# Reshaping a minibinder for a CYTH domain protein

The starting design is a 71-residue minibinder with two helices joined by a short loop, and it has no reliably modelled position on its target, a CYTH domain-containing protein from Caulobacteraceae. All structures and effects on binding described here are computed by a predictive model, not measured.

Target sequence: MAASSHREIERKFLVRHDGWRAQVVGEPVVMRAGYVSRRKEASIRVRFEGEAAILTLKGQAIDPEGRERPEFNIPIPADQGAAILESGMVDGGVIRKTRYRVQVGESLFEVDEFEHPRAGLVLAEIELPSADADFERPDWLGEEVTADGRYSNAMIAGEA

Starting binder: MAEEEDEDEEERDEDEEFRRREINRAVIEILIDLLMRIIAENKDDDEDGPEDLVILRRALIALMEKFAKKQ

Modelled complex:
């Protein structure tokens, strides 16, 4: 098993305009996510990706630029996911957003369009094989906010 | 008459709080069981570093602290 199998390496960007919509591939996925813990060193999230429930644990970034974090993703029964999200254990609110896969050359972006909270917010993310990997930079790609905690899902959930 | 109605409202509030605590306890038990399963399944992974075990332990501590604050 690879050393980085439980490590997420990604970069996050604001979006300048809606040109990304022309490059969408596949079906969008509606997501609902709630946090049992929003602590930076150990966040605990339940997220529905369509009808599938996933428990996610994330640790603190191991690099100064916030690109790489330990992460575990565990599929869980949907009824357990729903019970957790409807419980008093959720810290903050439940995020609702739609994730689009956007193909730009050989680069695959995940573009999230938020419904709640932060209705209208659009963030682009790209998962990378290494922190310094090259990728295509379309003209709709705006300012990088990877290290900006205001755009973390945990912080956004607290705004609900 | 009015005191009896006040006691009924107070009893409903206590019953609602008790049910909420029991639901939260059930959710905590689900989460702890899932986390313990992850720990057991990852003990044999030679490529997992100490940081992976630390994140799992910290998640358990966060759950226990959240549960304790509700007591």

Every substitution is in the binder. Each mutant is built on and compared with the baseline, the best design up to that point.

## The two helices

What happens on changing leucine 31 to aspartate and glutamate 65 to aspartate, one in each helix and neither with a known partner?

Prediction: The pair is computed to be unfavorable, and the starting design remains the baseline. The mutant also lacks a dependable placement, so contacts cannot explain the difference.

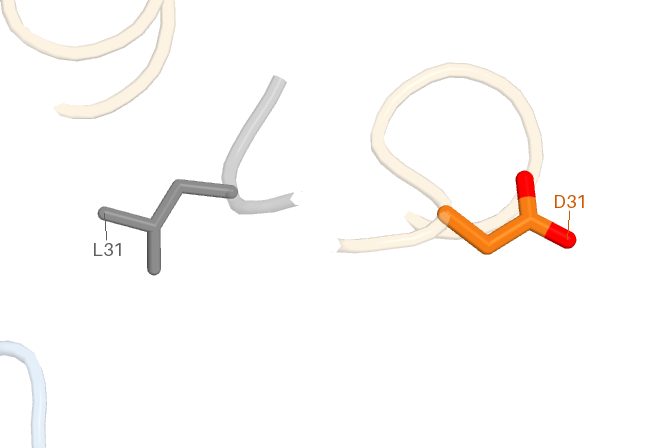
Leucine 31 to aspartate, with the old binder overlaid on the new pose and no target residue near enough to draw; close-ups show old side chains in gray, new ones in orange and target residues in blue. These views use one predicted model apiece and draw its polar contacts as dashes; the description keeps to bonds found in a majority of the models.

What about isoleucine 55 to leucine and alanine 62 to isoleucine, both in the still unplaced second helix?

Prediction: Together they are predicted to strengthen binding greatly, and this mutant becomes the baseline. The binder now docks convincingly. Leu55 nestles among the target's Ala42, Leu57, Lys58, Gly59, Pro70 and Phe72, while Ile62 rests on target Ser37, Arg39 and Ala42. Two turns apart on one helix face, they probably supply a well-fitting nonpolar ridge, though their shares cannot be separated.

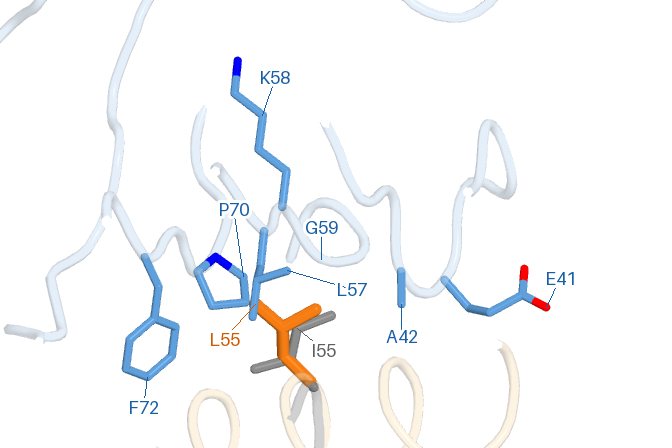
Isoleucine 55 to leucine, with target Ala42, Leu57, Lys58, Gly59, Pro70 and Phe72.

Binder Leu56 touches target Phe72, and binder Ala59 touches target Ile44. What follows from leucine 56 to alanine and alanine 59 to tryptophan?

Prediction: These substitutions are predicted to be very harmful, and both are dropped. The binder no longer settles into a credible position. A bulky indole may not fit where a methyl group sat, and shortening residue 56 may remove useful packing.

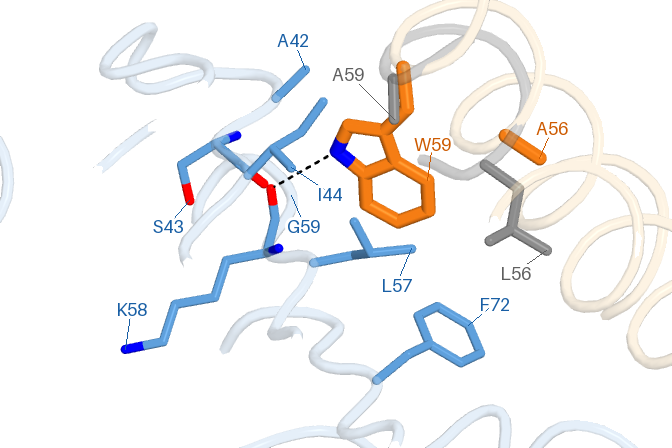
Alanine 59 to tryptophan and leucine 56 to alanine, with target Ile44, Leu57 and Phe72.

How does the design take leucine 56 to isoleucine, beside target Phe72, plus glutamate 65 to glycine, which removes a salt bridge to target Arg39?

Prediction: The mutant is predicted to be harmless, and the baseline stands. Ile56 reaches target Leu57 as well as Phe72, while Gly65 has no lasting partner. A similarly sized hydrophobe seems to serve at 56, and the salt bridge appears dispensable.

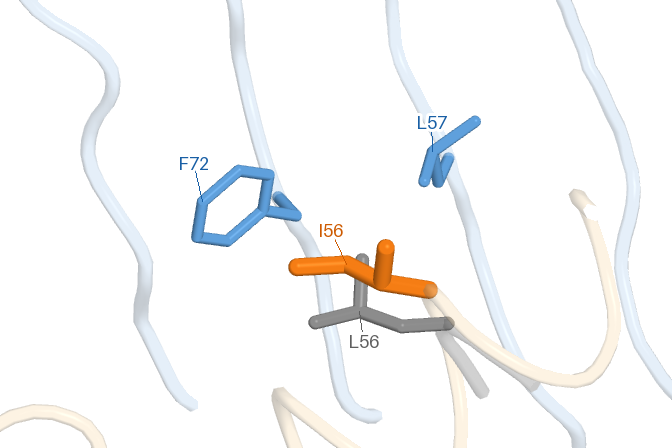
Leucine 56 to isoleucine, with target Leu57 and Phe72.

## The first helix and the target's Met89 loop

Binder Leu35 lies against target Leu57, while the terminal Gln71 has no regular partner. What do leucine 35 to asparagine and glutamine 71 to glutamate do?

Prediction: Computed binding hardly moves, so neither is kept. Neither new residue holds a contact, and the binder shifts. Its Asn24 leaves target Gly88 and Met89, while its Ile23 and Ala26 meet the target helix around Gln80 and Ala83, perhaps making up the loss.

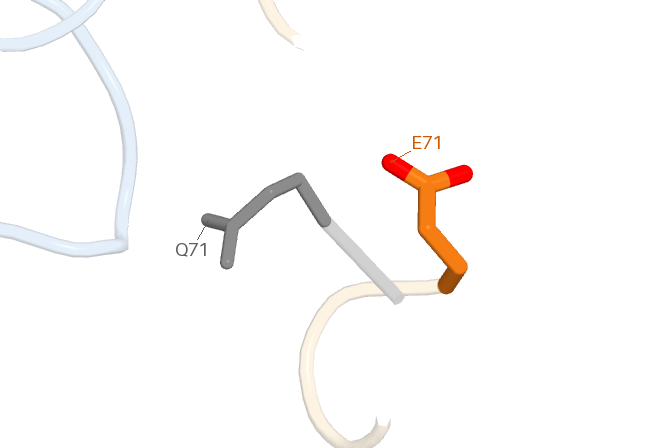
Glutamine 71 to glutamate, with the old binder overlaid on the new pose and no target residue within drawing distance.

What if isoleucine 28 to lysine, next to target Met89, accompanies leucine 34 to lysine, next to target Met1?

Prediction: The pair is computed to be neutral and is set aside. Lys28 still touches target Met89, and Lys34 lies on target Leu55 and Ile76. Lysine's long hydrocarbon stem can probably pack here while its charge stays in water.

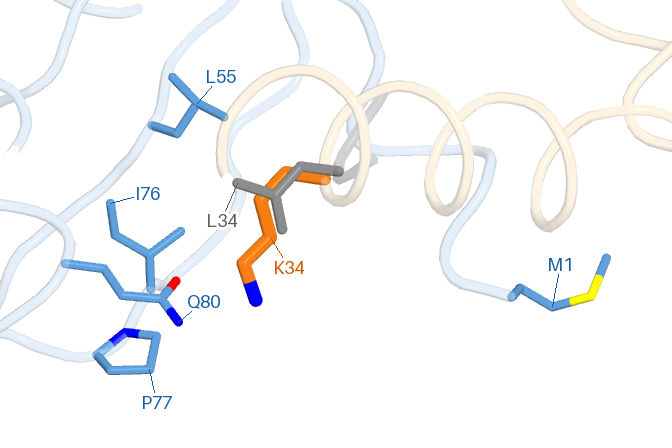
Leucine 34 to lysine, with target Met1, Leu55, Ile76 and Gln80.

Binder Ile28 contacts target Met89, and binder Ile62 contacts target Ser37, Arg39 and Ala42. What is the effect of isoleucine 28 to alanine and isoleucine 62 to valine?

Prediction: Trimming both is predicted to be harmless, leaving the baseline in place. Ala28 only grazes target Met89, and Val62 retains just target Arg39. New hydrogen bonds from binder Lys66 and Lys70 to the backbone of target Met89 and Gly88, respectively, may compensate.

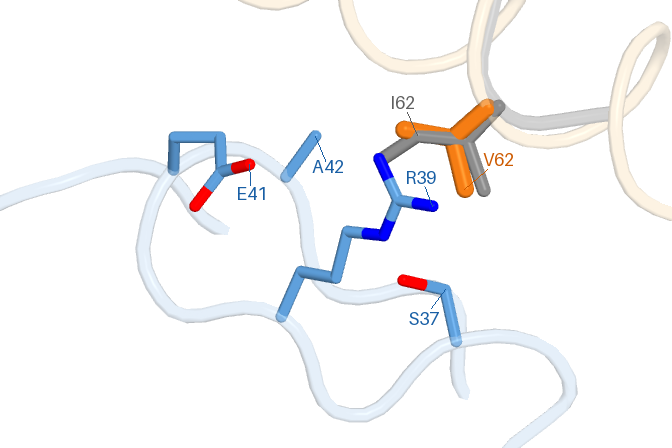
Isoleucine 62 to valine, with target Ser37, Arg39 and Ala42.

## Across the target's strands

What comes of leucine 55 to asparagine, in the target hollow lined by Leu57, Pro70 and Phe72, with alanine 59 to leucine, facing target Ile44?

Prediction: This combination is predicted to diminish binding sharply and is discarded. No trustworthy docking remains. A polar amide probably suits the hollow poorly, and leucine may crowd position 59, as tryptophan may have done. Either could be responsible.

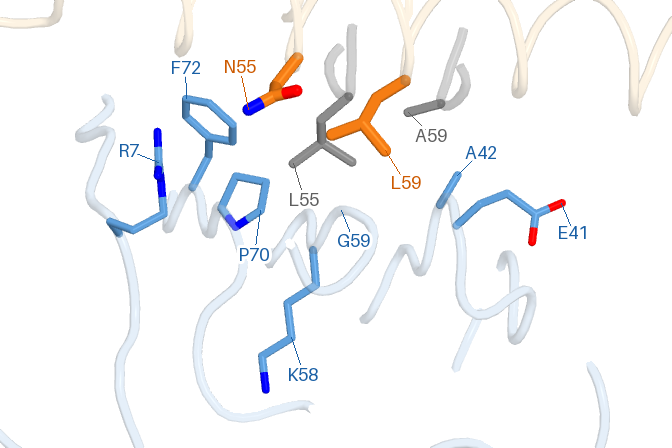
Leucine 55 to asparagine and alanine 59 to leucine, with target Ala42, Lys58, Gly59, Pro70 and Phe72.

Binder Leu35 leans on target Leu57, and binder Glu41 brushes the target's first few residues. How do leucine 35 to valine and glutamate 41 to aspartate fare?

Prediction: They are computed to be favorable, and both enter the baseline. Val35 keeps the contact with target Leu57, while Asp41 has no persistent partner. Elsewhere, binder Asn42 gains a hydrogen bond to target His6, and binder Asp52 a salt bridge to target Arg7. The benefit may be indirect, through a rearrangement of the target's N-terminal segment.

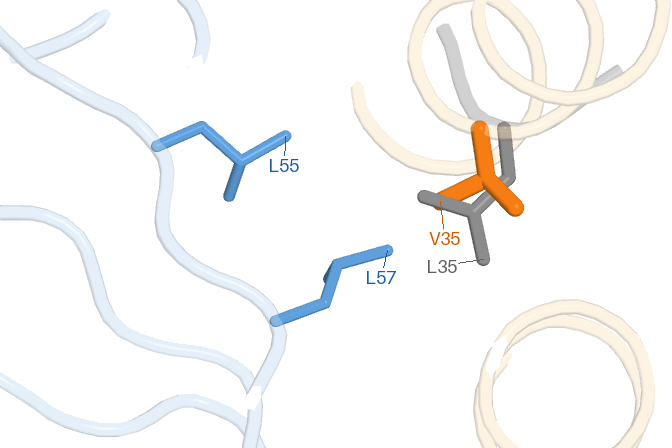
Leucine 35 to valine, with target Leu55 and Leu57.

What results from asparagine 42 to valine, giving up that bond to target His6, and glutamine 71 to leucine at the free end?

Prediction: Binding is predicted to stay about level, and the baseline is retained. Neither new side chain engages the target consistently. Binder Asp48 picks up a salt bridge to target Arg7, which may offset the missing hydrogen bond.

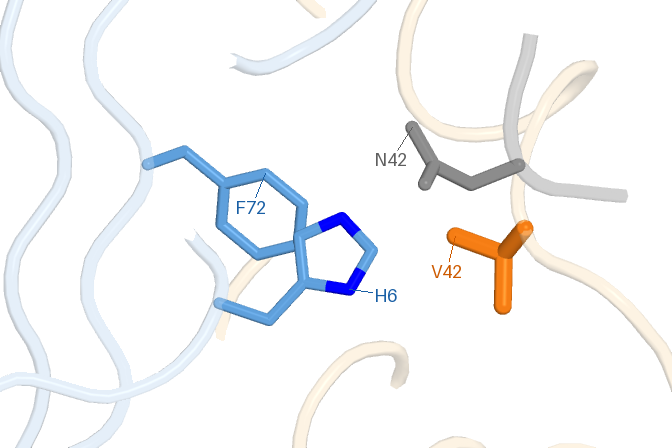
Asparagine 42 to valine, with target His6 and Phe72.

Binder Ile38 covers target Leu57, Phe72 and Ile74, whereas Gly49 in the binder's loop has no fixed contact. What about isoleucine 38 to valine with glycine 49 to aspartate?

Prediction: The net effect is computed to be negligible, so the mutant is not adopted. Val38 keeps target Phe72 and Ile74 but loses Leu57, and Asp49 forms a salt bridge with target Arg7. A packing loss and an electrostatic gain may cancel.

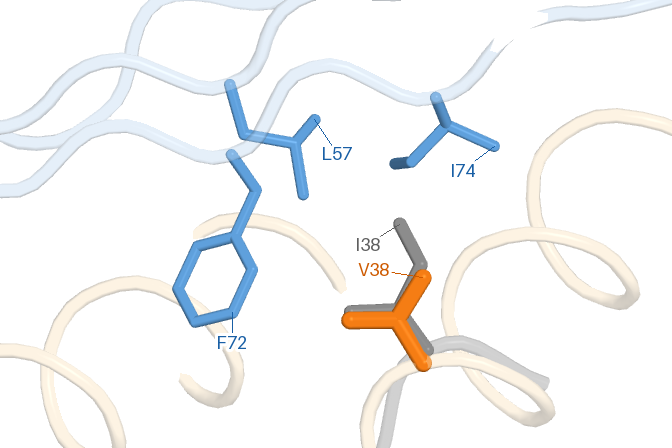
Isoleucine 38 to valine, with target Leu57, Phe72 and Ile74.

Binder Leu34 now sits on target Leu55 and Ile76, while binder Glu51 pairs with target Arg7 and touches target Ile62 and Pro70. What do leucine 34 to methionine and glutamate 51 to leucine bring?

Prediction: The two are predicted to weaken binding and are dropped. Met34 keeps its neighbors and adds target Gln80, but Leu51 only skims target Arg7 and Ile62. Since position 34 accepted lysine, the lost charge pairing and packing at 51 are the likelier cause, though this is not isolated.

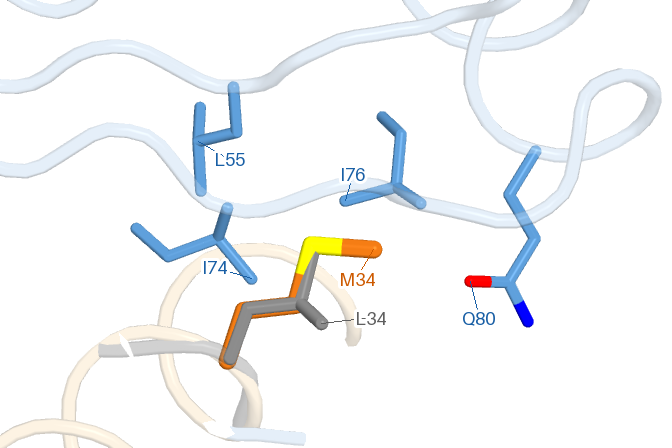
Leucine 34 to methionine, with target Leu55, Ile76 and Gln80.

What if asparagine 42 to valine, at the bond to target His6, is paired with leucine 56 to alanine, beside target Phe72?

Prediction: This mutant is computed to be unfavorable and goes no further. Val42 touches target Phe72, but Ala56 loses that ring and scarcely reaches target Leu57. Val42 was tolerated earlier on this same baseline, which suggests that position 56 needs more bulk than alanine offers.

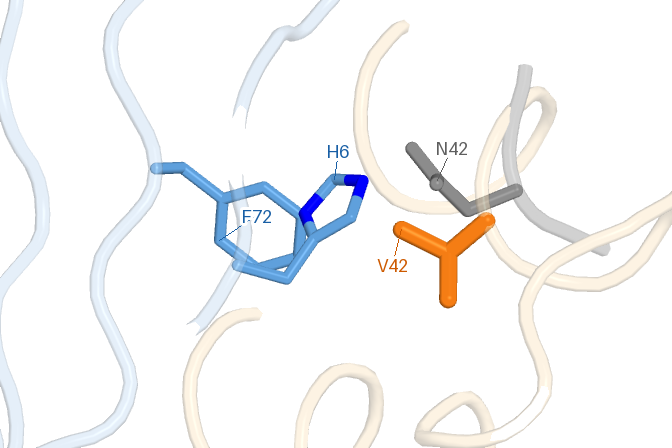
Asparagine 42 to valine, with target His6 and Phe72.

Binder Asp52 bonds to target Ser4 and Arg7 and touches target Phe72, while binder Ile62 meets target Ser37, Arg39 and Ala42. How do aspartate 52 to asparagine and isoleucine 62 to tyrosine compare?

Prediction: They are predicted to be harmless, and the baseline holds. Asn52 retains only target Phe72. Tyr62 spreads over target Val36, Ser37 and Arg39 and hydrogen-bonds to the Val36 backbone, possibly balancing the lost polar contacts. Position 62 seems to have room for a ring.

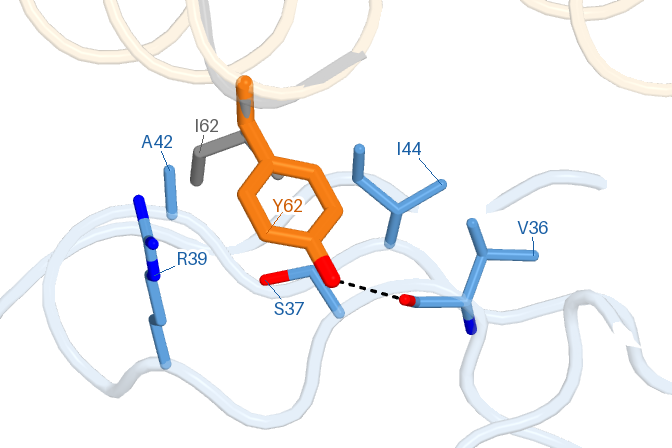
Isoleucine 62 to tyrosine, with target Val36, Ser37, Arg39 and Ala42.

## The connecting loop and the rim

Binder Gly49 has no regular partner, and binder Lys70 rests on target Met89. What follows from glycine 49 to aspartate with lysine 70 to leucine?

Prediction: The pair is predicted to boost binding, giving a new baseline. Asp49 takes over from binder Glu51 in a salt bridge to target Arg7, while Leu70 makes only glancing contact with target Met89. The loop may be a better place from which to reach the arginine, but Asp49 brought no net gain alongside Val38, so it cannot be given sole credit.

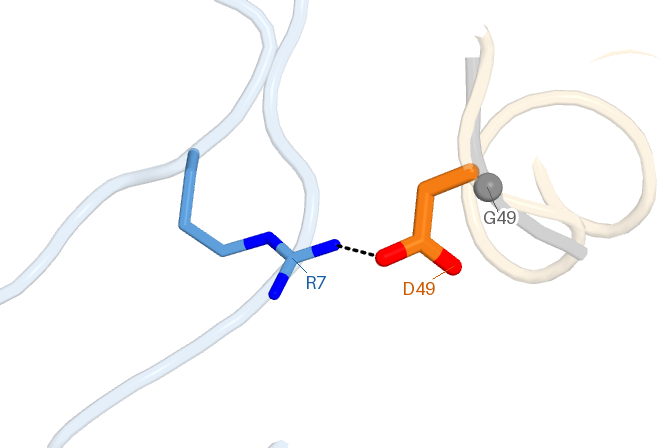
Glycine 49 to aspartate, with target Arg7.

What about aspartate 6 to threonine, at a position with no stable contact, and glutamate 51 to histidine, beside target Ile62?

Prediction: Little change in binding is expected, and neither is carried forward. Thr6 stays unengaged, while His51 touches target Ile62 and Pro70. With binder Asp49 serving target Arg7, position 51 may no longer need a negative charge.

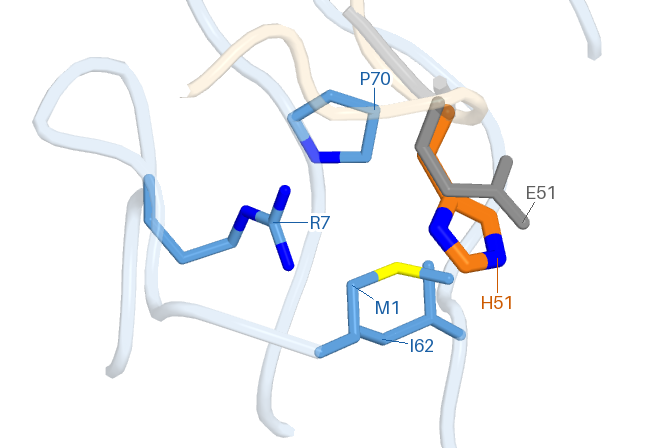
Glutamate 51 to histidine, with target Arg7, Ile62 and Pro70.

Binder Arg58 lies against target Glu41, and binder Gln71 is free. What is the effect of arginine 58 to alanine and glutamine 71 to leucine?

Prediction: The substitutions are computed to be neutral and are left out. Ala58 still touches target Glu41, and Leu71 finds no partner. Despite the opposite charge nearby, the arginine's tip apparently adds little.

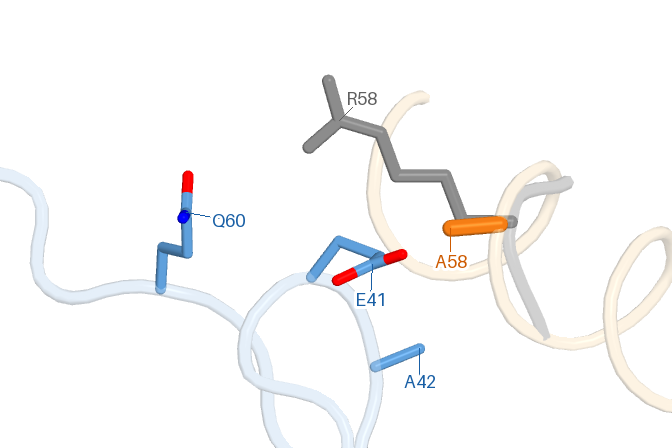
Arginine 58 to alanine, with target Glu41, Ala42 and Gln60.

And if arginine 58 to alanine, by target Glu41, comes with phenylalanine 67 to leucine, where the ring has no sustained target contact?

Prediction: This too is predicted to be harmless, with no change of baseline. Ala58 again meets target Glu41, and Leu67 remains outside the interface, probably explaining why the ring is not missed.

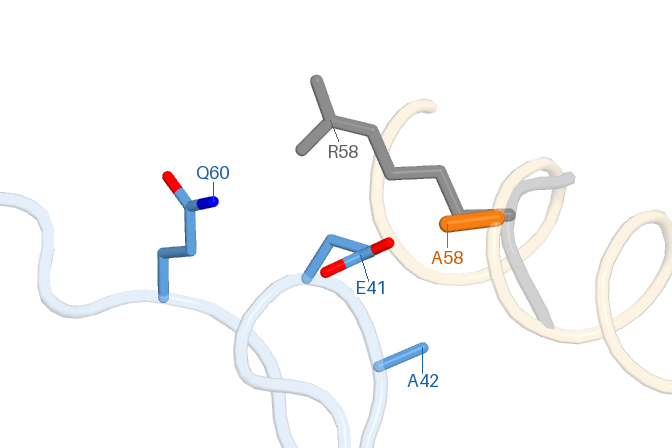
Arginine 58 to alanine, shown beside target Glu41, Ala42 and Gln60.

What happens with aspartate 8 to lysine, at an unengaged position, and glutamate 51 to histidine, next to target Ile62?

Prediction: Modelled binding is essentially unchanged, and the baseline stays. His51 again lies on target Ile62 and Pro70. Lys8 has no lasting contact, so the charge reversal likely goes unfelt by the target.

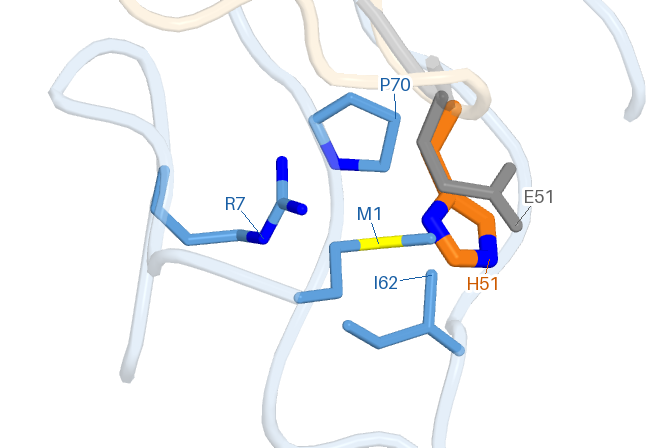
Glutamate 51 to histidine, shown beside target Met1, Arg7, Ile62 and Pro70.

## The whole interface

The best design carries leucine 35 to valine, glutamate 41 to aspartate, glycine 49 to aspartate, isoleucine 55 to leucine, alanine 62 to isoleucine and lysine 70 to leucine. It docks with confidence and is predicted to bind far more strongly than the starting design.

Final binder: MAEEEDEDEEERDEDEEFRRREINRAVIEILIDLVMRIIADNKDDDEDDPEDLVLLRRALIILMEKFAKLQ

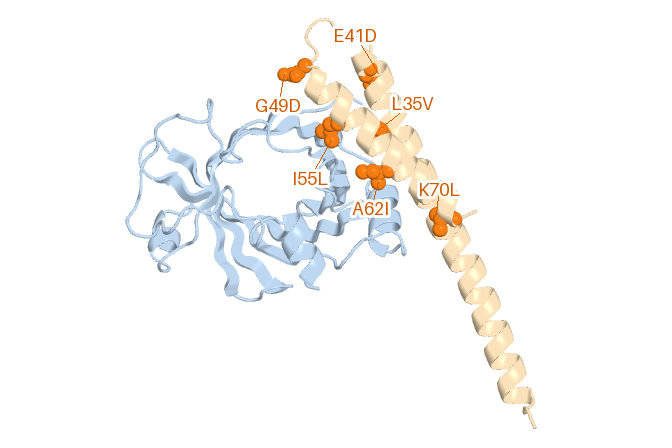
The whole final complex, with the target in pale blue, the binder in pale orange and the side chains that differ from the start as orange spheres.

## What this target wants from a binder

The predictions favor a nonpolar helix face laid across the target's strands, although substitutions came in pairs and individual roles are inferred. At its center, they favor binder Leu55 in the hollow by target Leu57, Pro70 and Phe72, leucine or isoleucine at 56 against target Phe72, and a small alanine at 59 facing target Ile44. Binder position 62, by target Arg39, accepts valine, isoleucine or tyrosine.

The binder's first helix extends the modelled patch, with Val27, Leu31, Leu34, Val35 and Ile38 covering target Ile84, Leu55, Ile76, Leu57 and Ile74. Its positions 28, 34 and 35 are fairly forgiving. At the rim, the predictions favor acidic groups within reach of target Arg7, supplied by binder Asp49 and Asp52, while the charges at binder positions 58 and 65 appear optional.

The predictions argue against a polar residue at binder position 55, bulk at 59 and alanine at 56. More tentatively, they also disfavor aspartate at 31 and leucine at 51.